# Side-chain edits in a minibinder against a MOSC domain-containing protein

The target, a MOSC domain-containing protein from Alphaproteobacteria: MQTIADLQSRFSRPGRIAWIGVRPARKAPMHGVQHAEIEETGLVGDHGRSEKRAVTLIQAEHLRVIEALCETQTVVPELLRRNVVVAGINLVALRGRPFWLGTALLEITGPCAPCSRMEAALGMGGYAAMRGHGGWCARVMAPGIAAVDDQLVPAAAERASDHEDRTGRERRDAPVTVFRTPEARR

The starting design, a 64-residue minibinder: MSREEEKKLKRIIAELRRFIKEKYGHNLHEKIARKQAKFFLMDGEEYLKNDNYTRENMERLAKR

Co-folded model of the target and the binder:
């Protein structure tokens, strides 16, 4: 019998960074970049800096969900004021576990609520269309750099924070992230 | 931190900055590279398994 923990640890594939954006000043439009340094307070070049909401992520698939629910316009990443669009992995399933975003290690801290500006950006019903699909805020556990087309890979850093008494200079049994081939399900 | 660990850390910092410049065309800030290197020292085997970050091919070339 498979445990819930077994099921929670399985992803069909790593995520892929489809788009990275920064907002260089308050109220400035988001603009895309090919790579960004990621430090504890967020992406270098981004205006809003915060340790708890350092990086904001949204699934590329959810852009299409929002489009379908608004029905009348293409949703581009710049509209949603999120730093990173990730395709191919379910971000909500990463809650409570670290993940690599390029060479940086992150952990989700909570959902990004749509702001009231989303109704103006998406039209009537846009705020509601984003509920549950508006992305996630993350904190930075290890700084680094990420680029478009880099992978998002679930990590095993939980072993370092929980049971690392003082014997774990060379980890032997870190939790394992399991990927399945794309044809494993469907 | 011991002096031997500090020298190892400085070497890893240099290797990480070289890797990042080669892969991304970018000079990673030394403060960020130092923090990455510290995590690498604590958990380097896991770092090297991250396909984005891993230097498996670079390590092989650098060691030879």
């Amino acid at each position: 019998m498979q445990t819930i923990a077994d099921l929670q640890s399985r992803f069909s594939r790593p995520g892929r960074i489809a788009w990275i954006g920064v907002r260089p000043a308050r109220k400035a439009p988001m603009h895309g970049v090919q790579h960004a340094e990621i430090e504890e307070t967020g992406l270098v070049g981004d205006h809003g800096r915060s340790e708890k909401r350092a990086v904001t992520l949204i699934q590329a698939e959810h852009l299409r969900v929002i489009e379908a629910l608004c029905e009348t316009q293409t949703v581009v990443p710049e509209l949603l004021r999120r730093n990173v669009v990730v395709a191919g992995i379910n971000l909500v399933a990463l809650r409570g576990r670290p993940f690599w975003l390029g060479t940086a290690l992150l952990e989700i801290t909570g959902p990004c609520a749509p702001c009231s500006r989303m109704e103006a950006a998406l039209g009537m019903g846009g705020y509601a269309a984003m509920r549950g699909h508006g992305g996630w805020c993350a904190r930075v556990m290890a700084p680094g750099i990420a680029a478009v087309d880099d992978q998002l890979v679930p990590a095993a850093a939980e072993r370092a924070s929980d049971h690392e008494d003082r014997t774990g200079r060379e980890r032997r049994d870190a939790p394992v992230t399991v990927f399945r081939t794309p044809e494993a399900r469907r | 931190m011991s002096r031997e660990e500090e020298k190892k850390l400085k070497r890893i910092i240099a290797e990480l900055r070289r890797f990042i410049k080669e892969k991304y065309g970018h000079n990673l800030h030394e403060k960020i590279a130092r923090k990455q290197a510290k995590f690498f020292l604590m958990d380097g085997e896991e770092y090297l398994k991250n396909d984005n970050y891993t230097r498996e091919n670079m390590e092989r070339l650098a060691k030879r």

The site spans strands and loops of the target. It mixes nonpolar side chains (Trp100, Ala142, Pro143, Ile145) with acidic ones (Glu37, Glu40, Asp150) and accessible backbone. The binder meets it with two helices and the loop after each. All structures and binding outcomes here are computed, not measured. Each trial edits the best design so far and is compared with it.

1. Binder Tyr24 lies against target Ile145, Ala147 and Asp150, hydrogen bonding to the last, while binder Leu28 touches target Glu37. Does Y24F/L28K make the binder less effective? Prediction: Yes, far less effective. The variant cannot be placed reliably on the target. Losing the tyrosine hydroxyl, adding a charge at position 28, or both could be responsible.

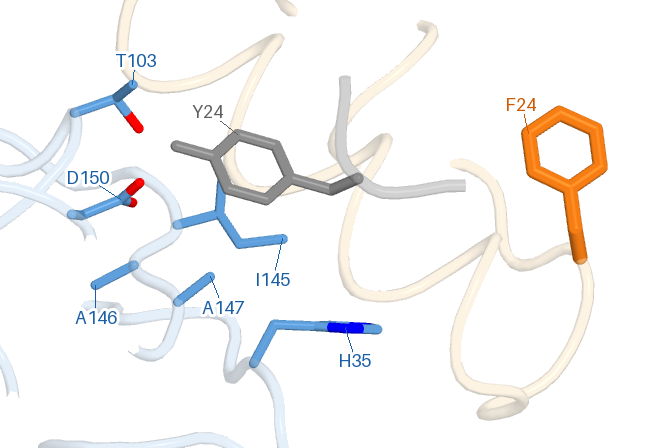
Y24F overlaid on the earlier pose, with the old side chain gray, the new one orange and target residues including Ile145, Ala147 and Asp150 blue. Dashes in these pictures mark polar contacts in a single prediction; only those that persist from model to model count as bonds in the text.

2. Asn52, in the loop after the binder's second helix, hydrogen bonds to the backbone of target Gly102 and Gln151. How does N52M alter the interaction? Prediction: It is about the same, and the edit is not kept. Met52 finds no steady partner, but the binder shifts, bringing its Phe39, Phe40 and Tyr47 against target Leu105, Trp100 and Pro98, respectively. This packing may offset the lost hydrogen bonds.

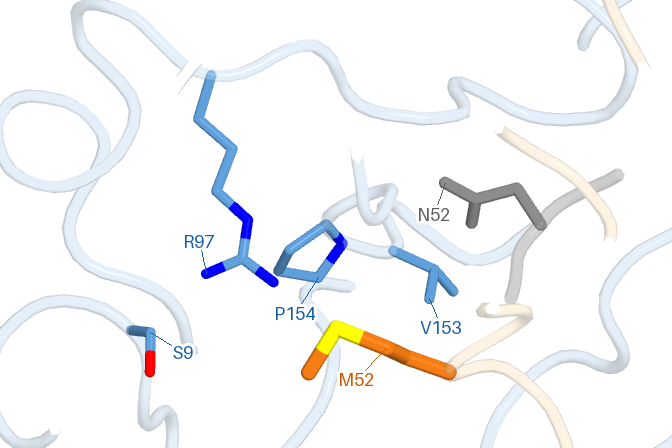
N52M near target Arg97, Val153 and Pro154, with the old binder overlaid on the new pose.

3. Leu28, in the loop between the binder's first two helices, rests against target Glu37. What is the expected outcome of L28K alone? Prediction: Binding is likely to be greatly impaired. No dependable pose emerges, although lysine could in principle pair with the glutamate. Leucine may be needed for packing or to shape the loop. This edit is enough to produce a large loss like that in trial 1, so the effect of Y24F remains unknown.

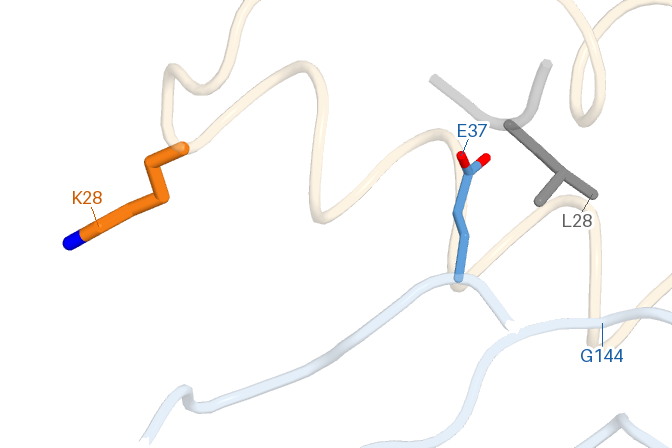
L28K overlaid on the earlier pose beside target Glu37 and Gly144.

4. Gln36, on the binder's second helix, hydrogen bonds to the backbone of target Thr103 and Pro143 and touches Gly144. How does Q36I look for binding? Prediction: Very poor; binding deteriorates sharply. The bound arrangement becomes uncertain. An isoleucine side chain cannot form hydrogen bonds, so it probably leaves those backbone groups without a partner.

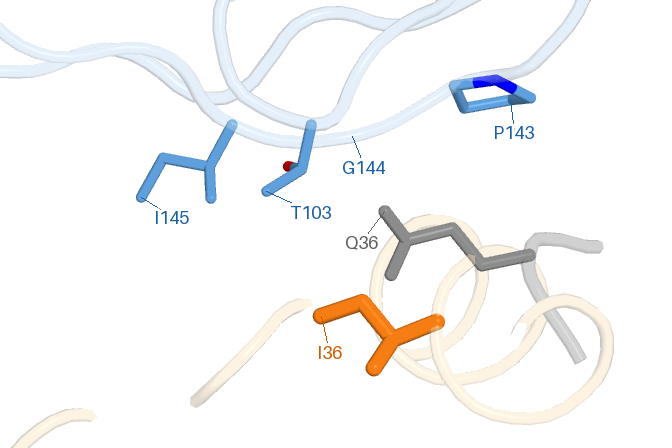
Q36I overlaid on the earlier pose near target Thr103, Pro143 and Gly144.

5. Phe39, on the same binder helix, covers target Met141 and Ala142. Does F39G render the binder less effective? Prediction: Yes, by a wide margin. No well-defined complex is predicted. Glycine removes the whole nonpolar side chain and tends to destabilize helices, and either effect could contribute.

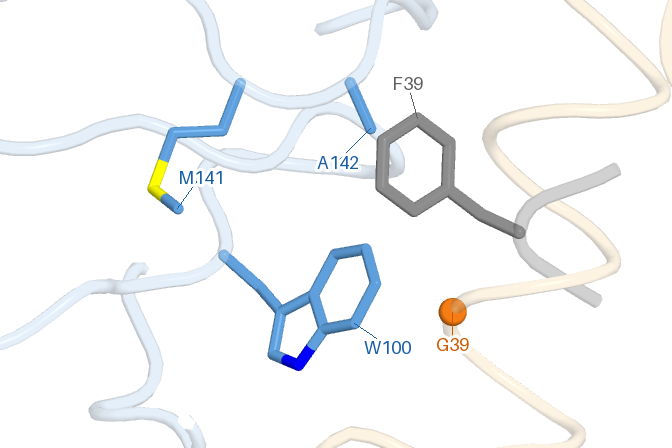
F39G with target Trp100, Met141 and Ala142.

6. Binder Lys35, also on the second helix, forms a salt bridge with target Glu40 and lies against Pro143. What does K35Q do to the interaction? Prediction: The interaction is diminished. The binder's placement is in doubt. Glutamine is polar but neutral, which suggests that a positive charge is useful opposite Glu40.

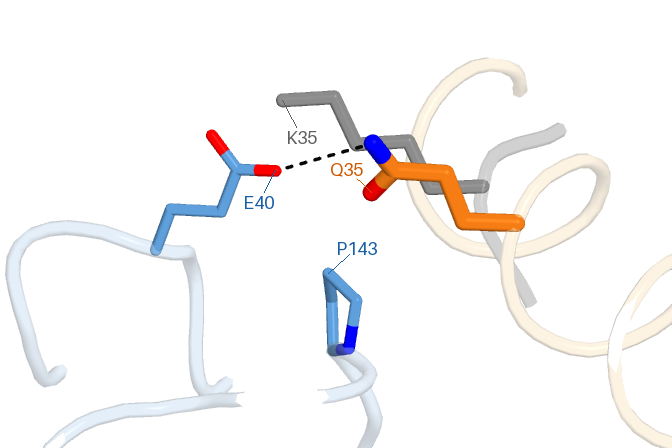
K35Q with target Glu40 and Pro143.

7. Binder Asn52 sits against target Gly102 and Gln151, bonding to their backbone. What is expected of N52F relative to the best design so far? Prediction: Binding is likely impaired. The model gives no trustworthy contacts. Methionine gives up the same bonds at little cost, so the trouble may lie in fitting a rigid, bulky ring here.

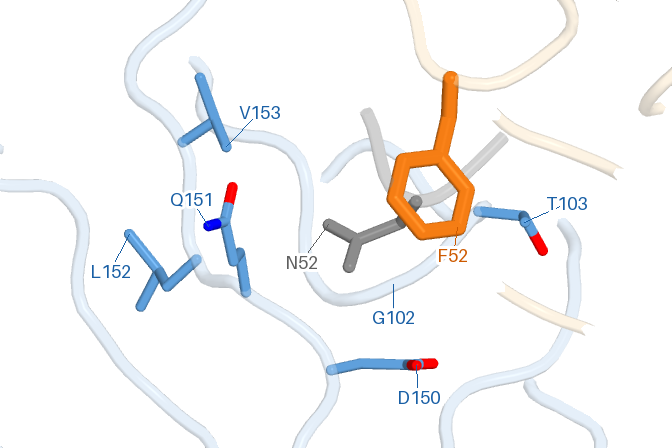
N52F overlaid on the earlier pose near target Gly102, Gln151 and Val153.

8. His26, in the loop after the binder's first helix, contacts target His35, Glu37 and Ile145, with a hydrogen bond to Glu37. How does H26L look for binding? Prediction: Poor; binding deteriorates greatly. The variant has no convincing docked position. Leucine offers neither a flat ring nor a hydrogen bond donor, and probably suits this partly polar patch badly.

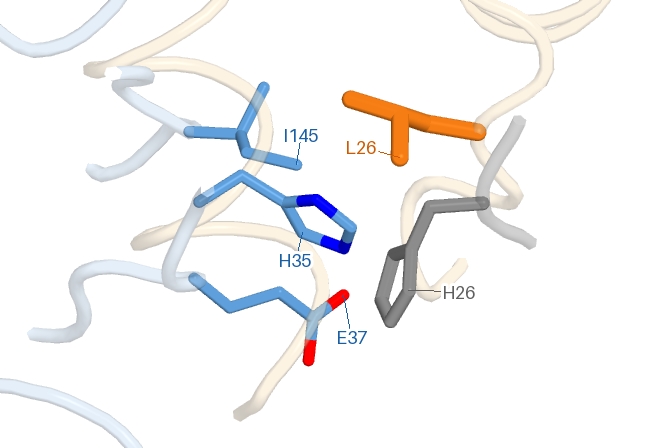
H26L overlaid on the earlier pose beside target His35, Glu37 and Ile145.

9. Tyr47, late in the binder's second helix, leans on target Trp100. Does Y47W make the binder less effective? Prediction: Yes, less effective. The pose is too uncertain for contacts to explain the loss. Tryptophan is still aromatic, but its larger ring system may fit less well.

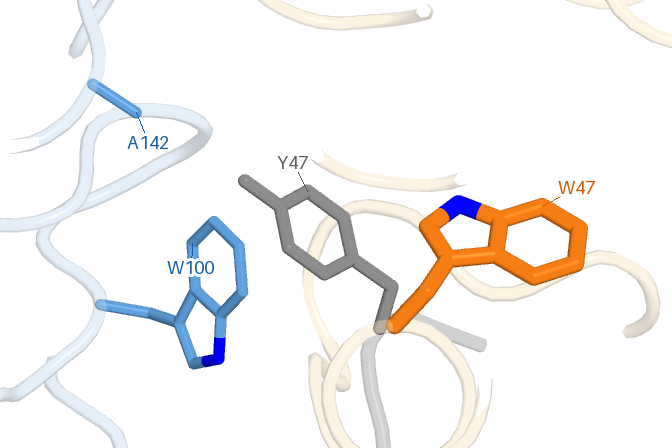
Y47W with target Trp100 and Ala142.

10. Asp43, on the binder's second helix, forms a salt bridge with target Arg159. How does D43N alter the interaction? Prediction: It is greatly enhanced, and the edit is carried forward. Asn43 settles against target Phe179 and Arg180 and hydrogen bonds to the Arg180 backbone. Binder Met42 also reaches Arg180, while binder Phe39 trades target Met141 for Leu105 and Phe179. Unlike aspartate, asparagine can donate a side-chain hydrogen bond, and its neutral amide probably lets this target loop lie against the helix.

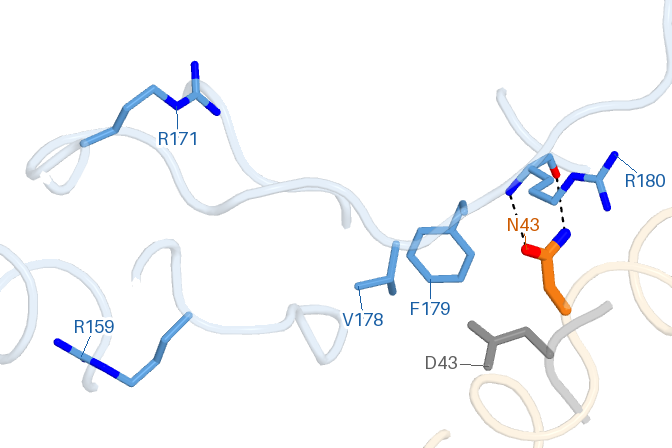
D43N with target residues including Arg159, Phe179 and Arg180.

11. Binder loop residue Tyr53 now touches target Thr103 and hydrogen bonds to its backbone. What outcome is expected for Y53F? Prediction: Binding is likely improved, and the edit is kept. Phe53 retains the contact with Thr103 without the bond. The contacts do not explain the gain, though the hydroxyl may cost more to remove from water than its bond repays.

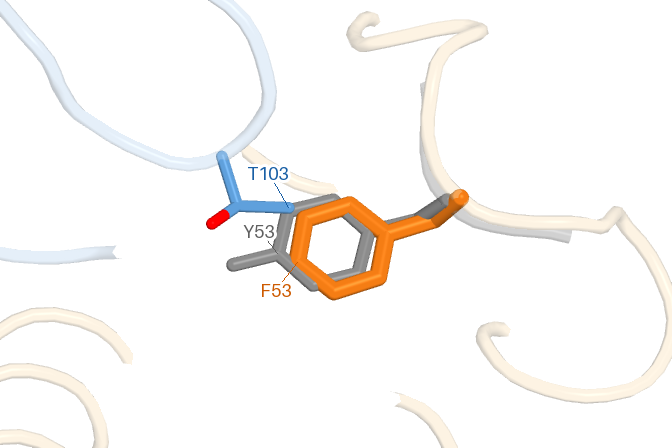
Y53F beside target Thr103.

12. Binder Phe39 now nestles among target Leu105, Ala142 and Phe179. How does F39L look for binding? Prediction: Poor; binding deteriorates, so phenylalanine stays. Leu39 keeps Ala142 and Phe179 and adds target Thr181, but no longer reaches Leu105. Together with the glycine result, this suggests that the patch needs a large nonpolar side chain to fill it.

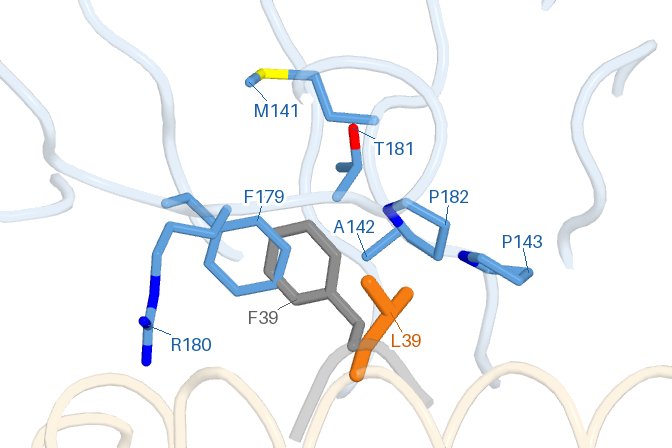
F39L with target residues including Ala142, Phe179 and Thr181.

13. In the loop after the second helix, binder Asp51 only grazes target Gln151, while binder Asn52 bonds to the backbone of target Gly102 and Gln151. Does D51P/N52T render the binder less effective? Prediction: No, more effective, and both edits are carried forward. Pro51 meets target Val153, and Thr52 touches Gly102 without the old hydrogen bonds. A salt bridge from binder Lys23 to target Asp150 also disappears. New nonpolar packing and a stiffer loop may outweigh these losses, but neither edit can be credited alone.

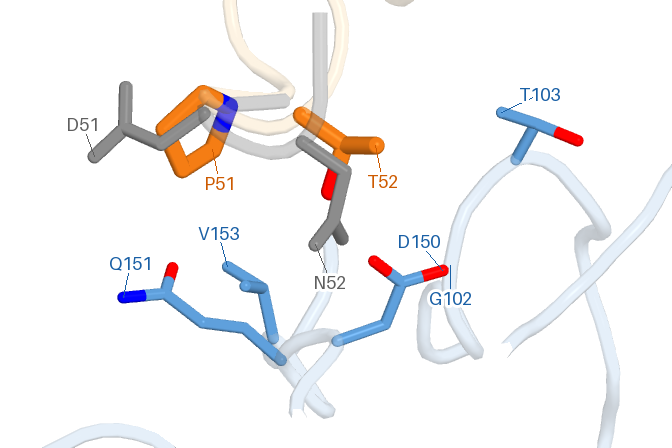
D51P/N52T with target residues including Gly102, Gln151 and Val153.

14. Binder His26 hydrogen bonds to target His35 and Glu37 and touches Ile145, while binder Phe39 contacts target Leu105, Ala142, Phe179 and Thr181. How does H26F/F39Y change the interaction? Prediction: It is diminished, and neither edit is kept. Phe26 touches only His35, and binder His29 loses its backbone hydrogen bond to Glu37. Tyr39 bonds to target Glu40 and lies against Pro143, Thr181 and Pro182, leaving its former nonpolar partners. Either rearrangement could account for the loss, despite some new packing elsewhere.

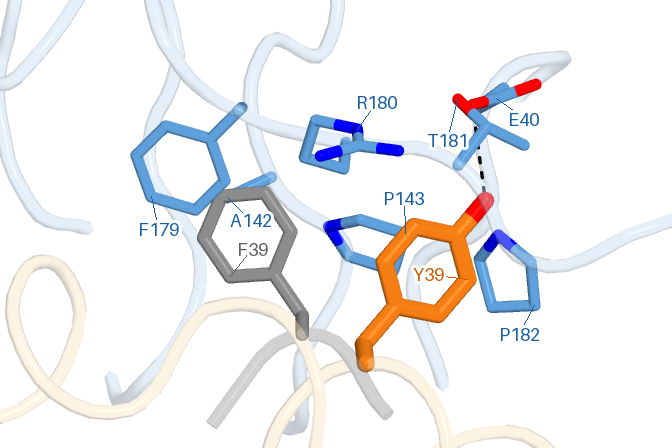
F39Y with target residues including Glu40, Pro143, Thr181 and Pro182.

15. Lys23, on the binder's first helix, now makes only glancing contact with target Asp150. What is the expected outcome of K23D? Prediction: Binding is likely to be severely impaired, so lysine stays. Asp23 has no lasting target contact, and the binder shifts, separating its Tyr24 from target Thr103 and its Glu46 from target Phe179. The salt bridge is already absent before this edit, so repulsion from Asp150 or aspartate's poor fit in a helix is a more plausible cause.

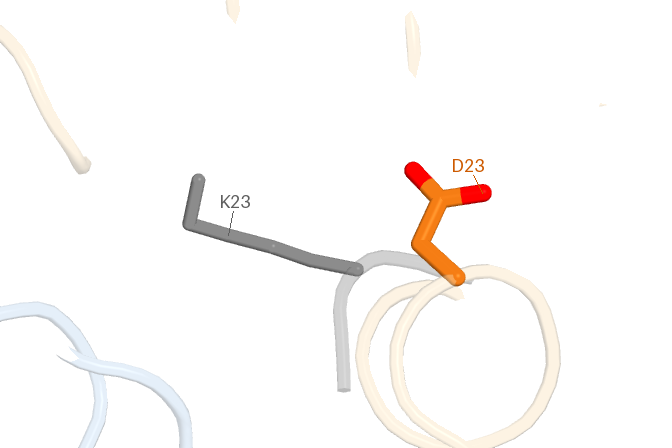
K23D with the old binder overlaid on the new pose and no target residue near enough to draw.

The best design overall carries D43N/D51P/N52T/Y53F and is predicted to bind far better than the start, with a confidently modelled interface.

Its sequence: MSREEEKKLKRIIAELRRFIKEKYGHNLHEKIARKQAKFFLMNGEEYLKNPTFTRENMERLAKR

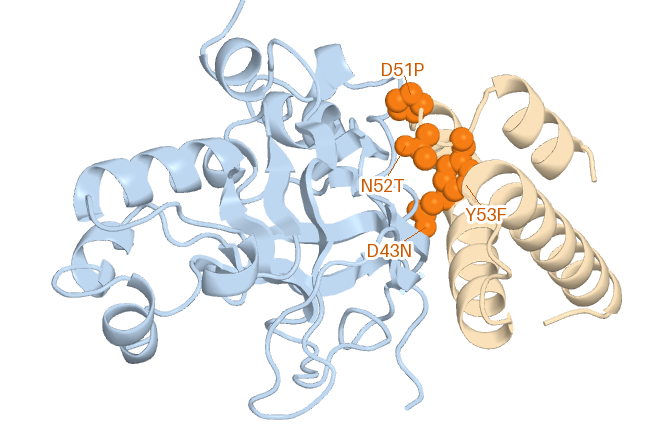
The final complex, with the target pale blue, the binder pale orange and the side chains changed from the start as orange spheres.

The predictions favor a second helix that matches each patch of this mixed surface. Binder Lys35 supplies a positive charge opposite target Glu40, and the amides of binder Gln36 and Asn43 bond to target backbone, with Asn43 giving the largest predicted gain. Binder Phe39 fills the space by target Leu105, Ala142 and Phe179, and binder Tyr47 suits target Trp100 better than tryptophan does.

On either side of that helix, the predictions favor binder His26 and Leu28 against target Glu37, the binder pair Pro51 and Thr52 by target Val153 and Gly102, and binder Phe53 on target Thr103. Binder Tyr24 bonds to target Asp150 in the model, though no trial isolates its value.

The predictions disfavor aspartate at binder positions 23 and 43, lysine at 28, loss of the charge at 35, aliphatic replacements for the hydrogen bonding residues at 26 and 36, smaller side chains at 39, and added aromatic bulk at 47 or 52.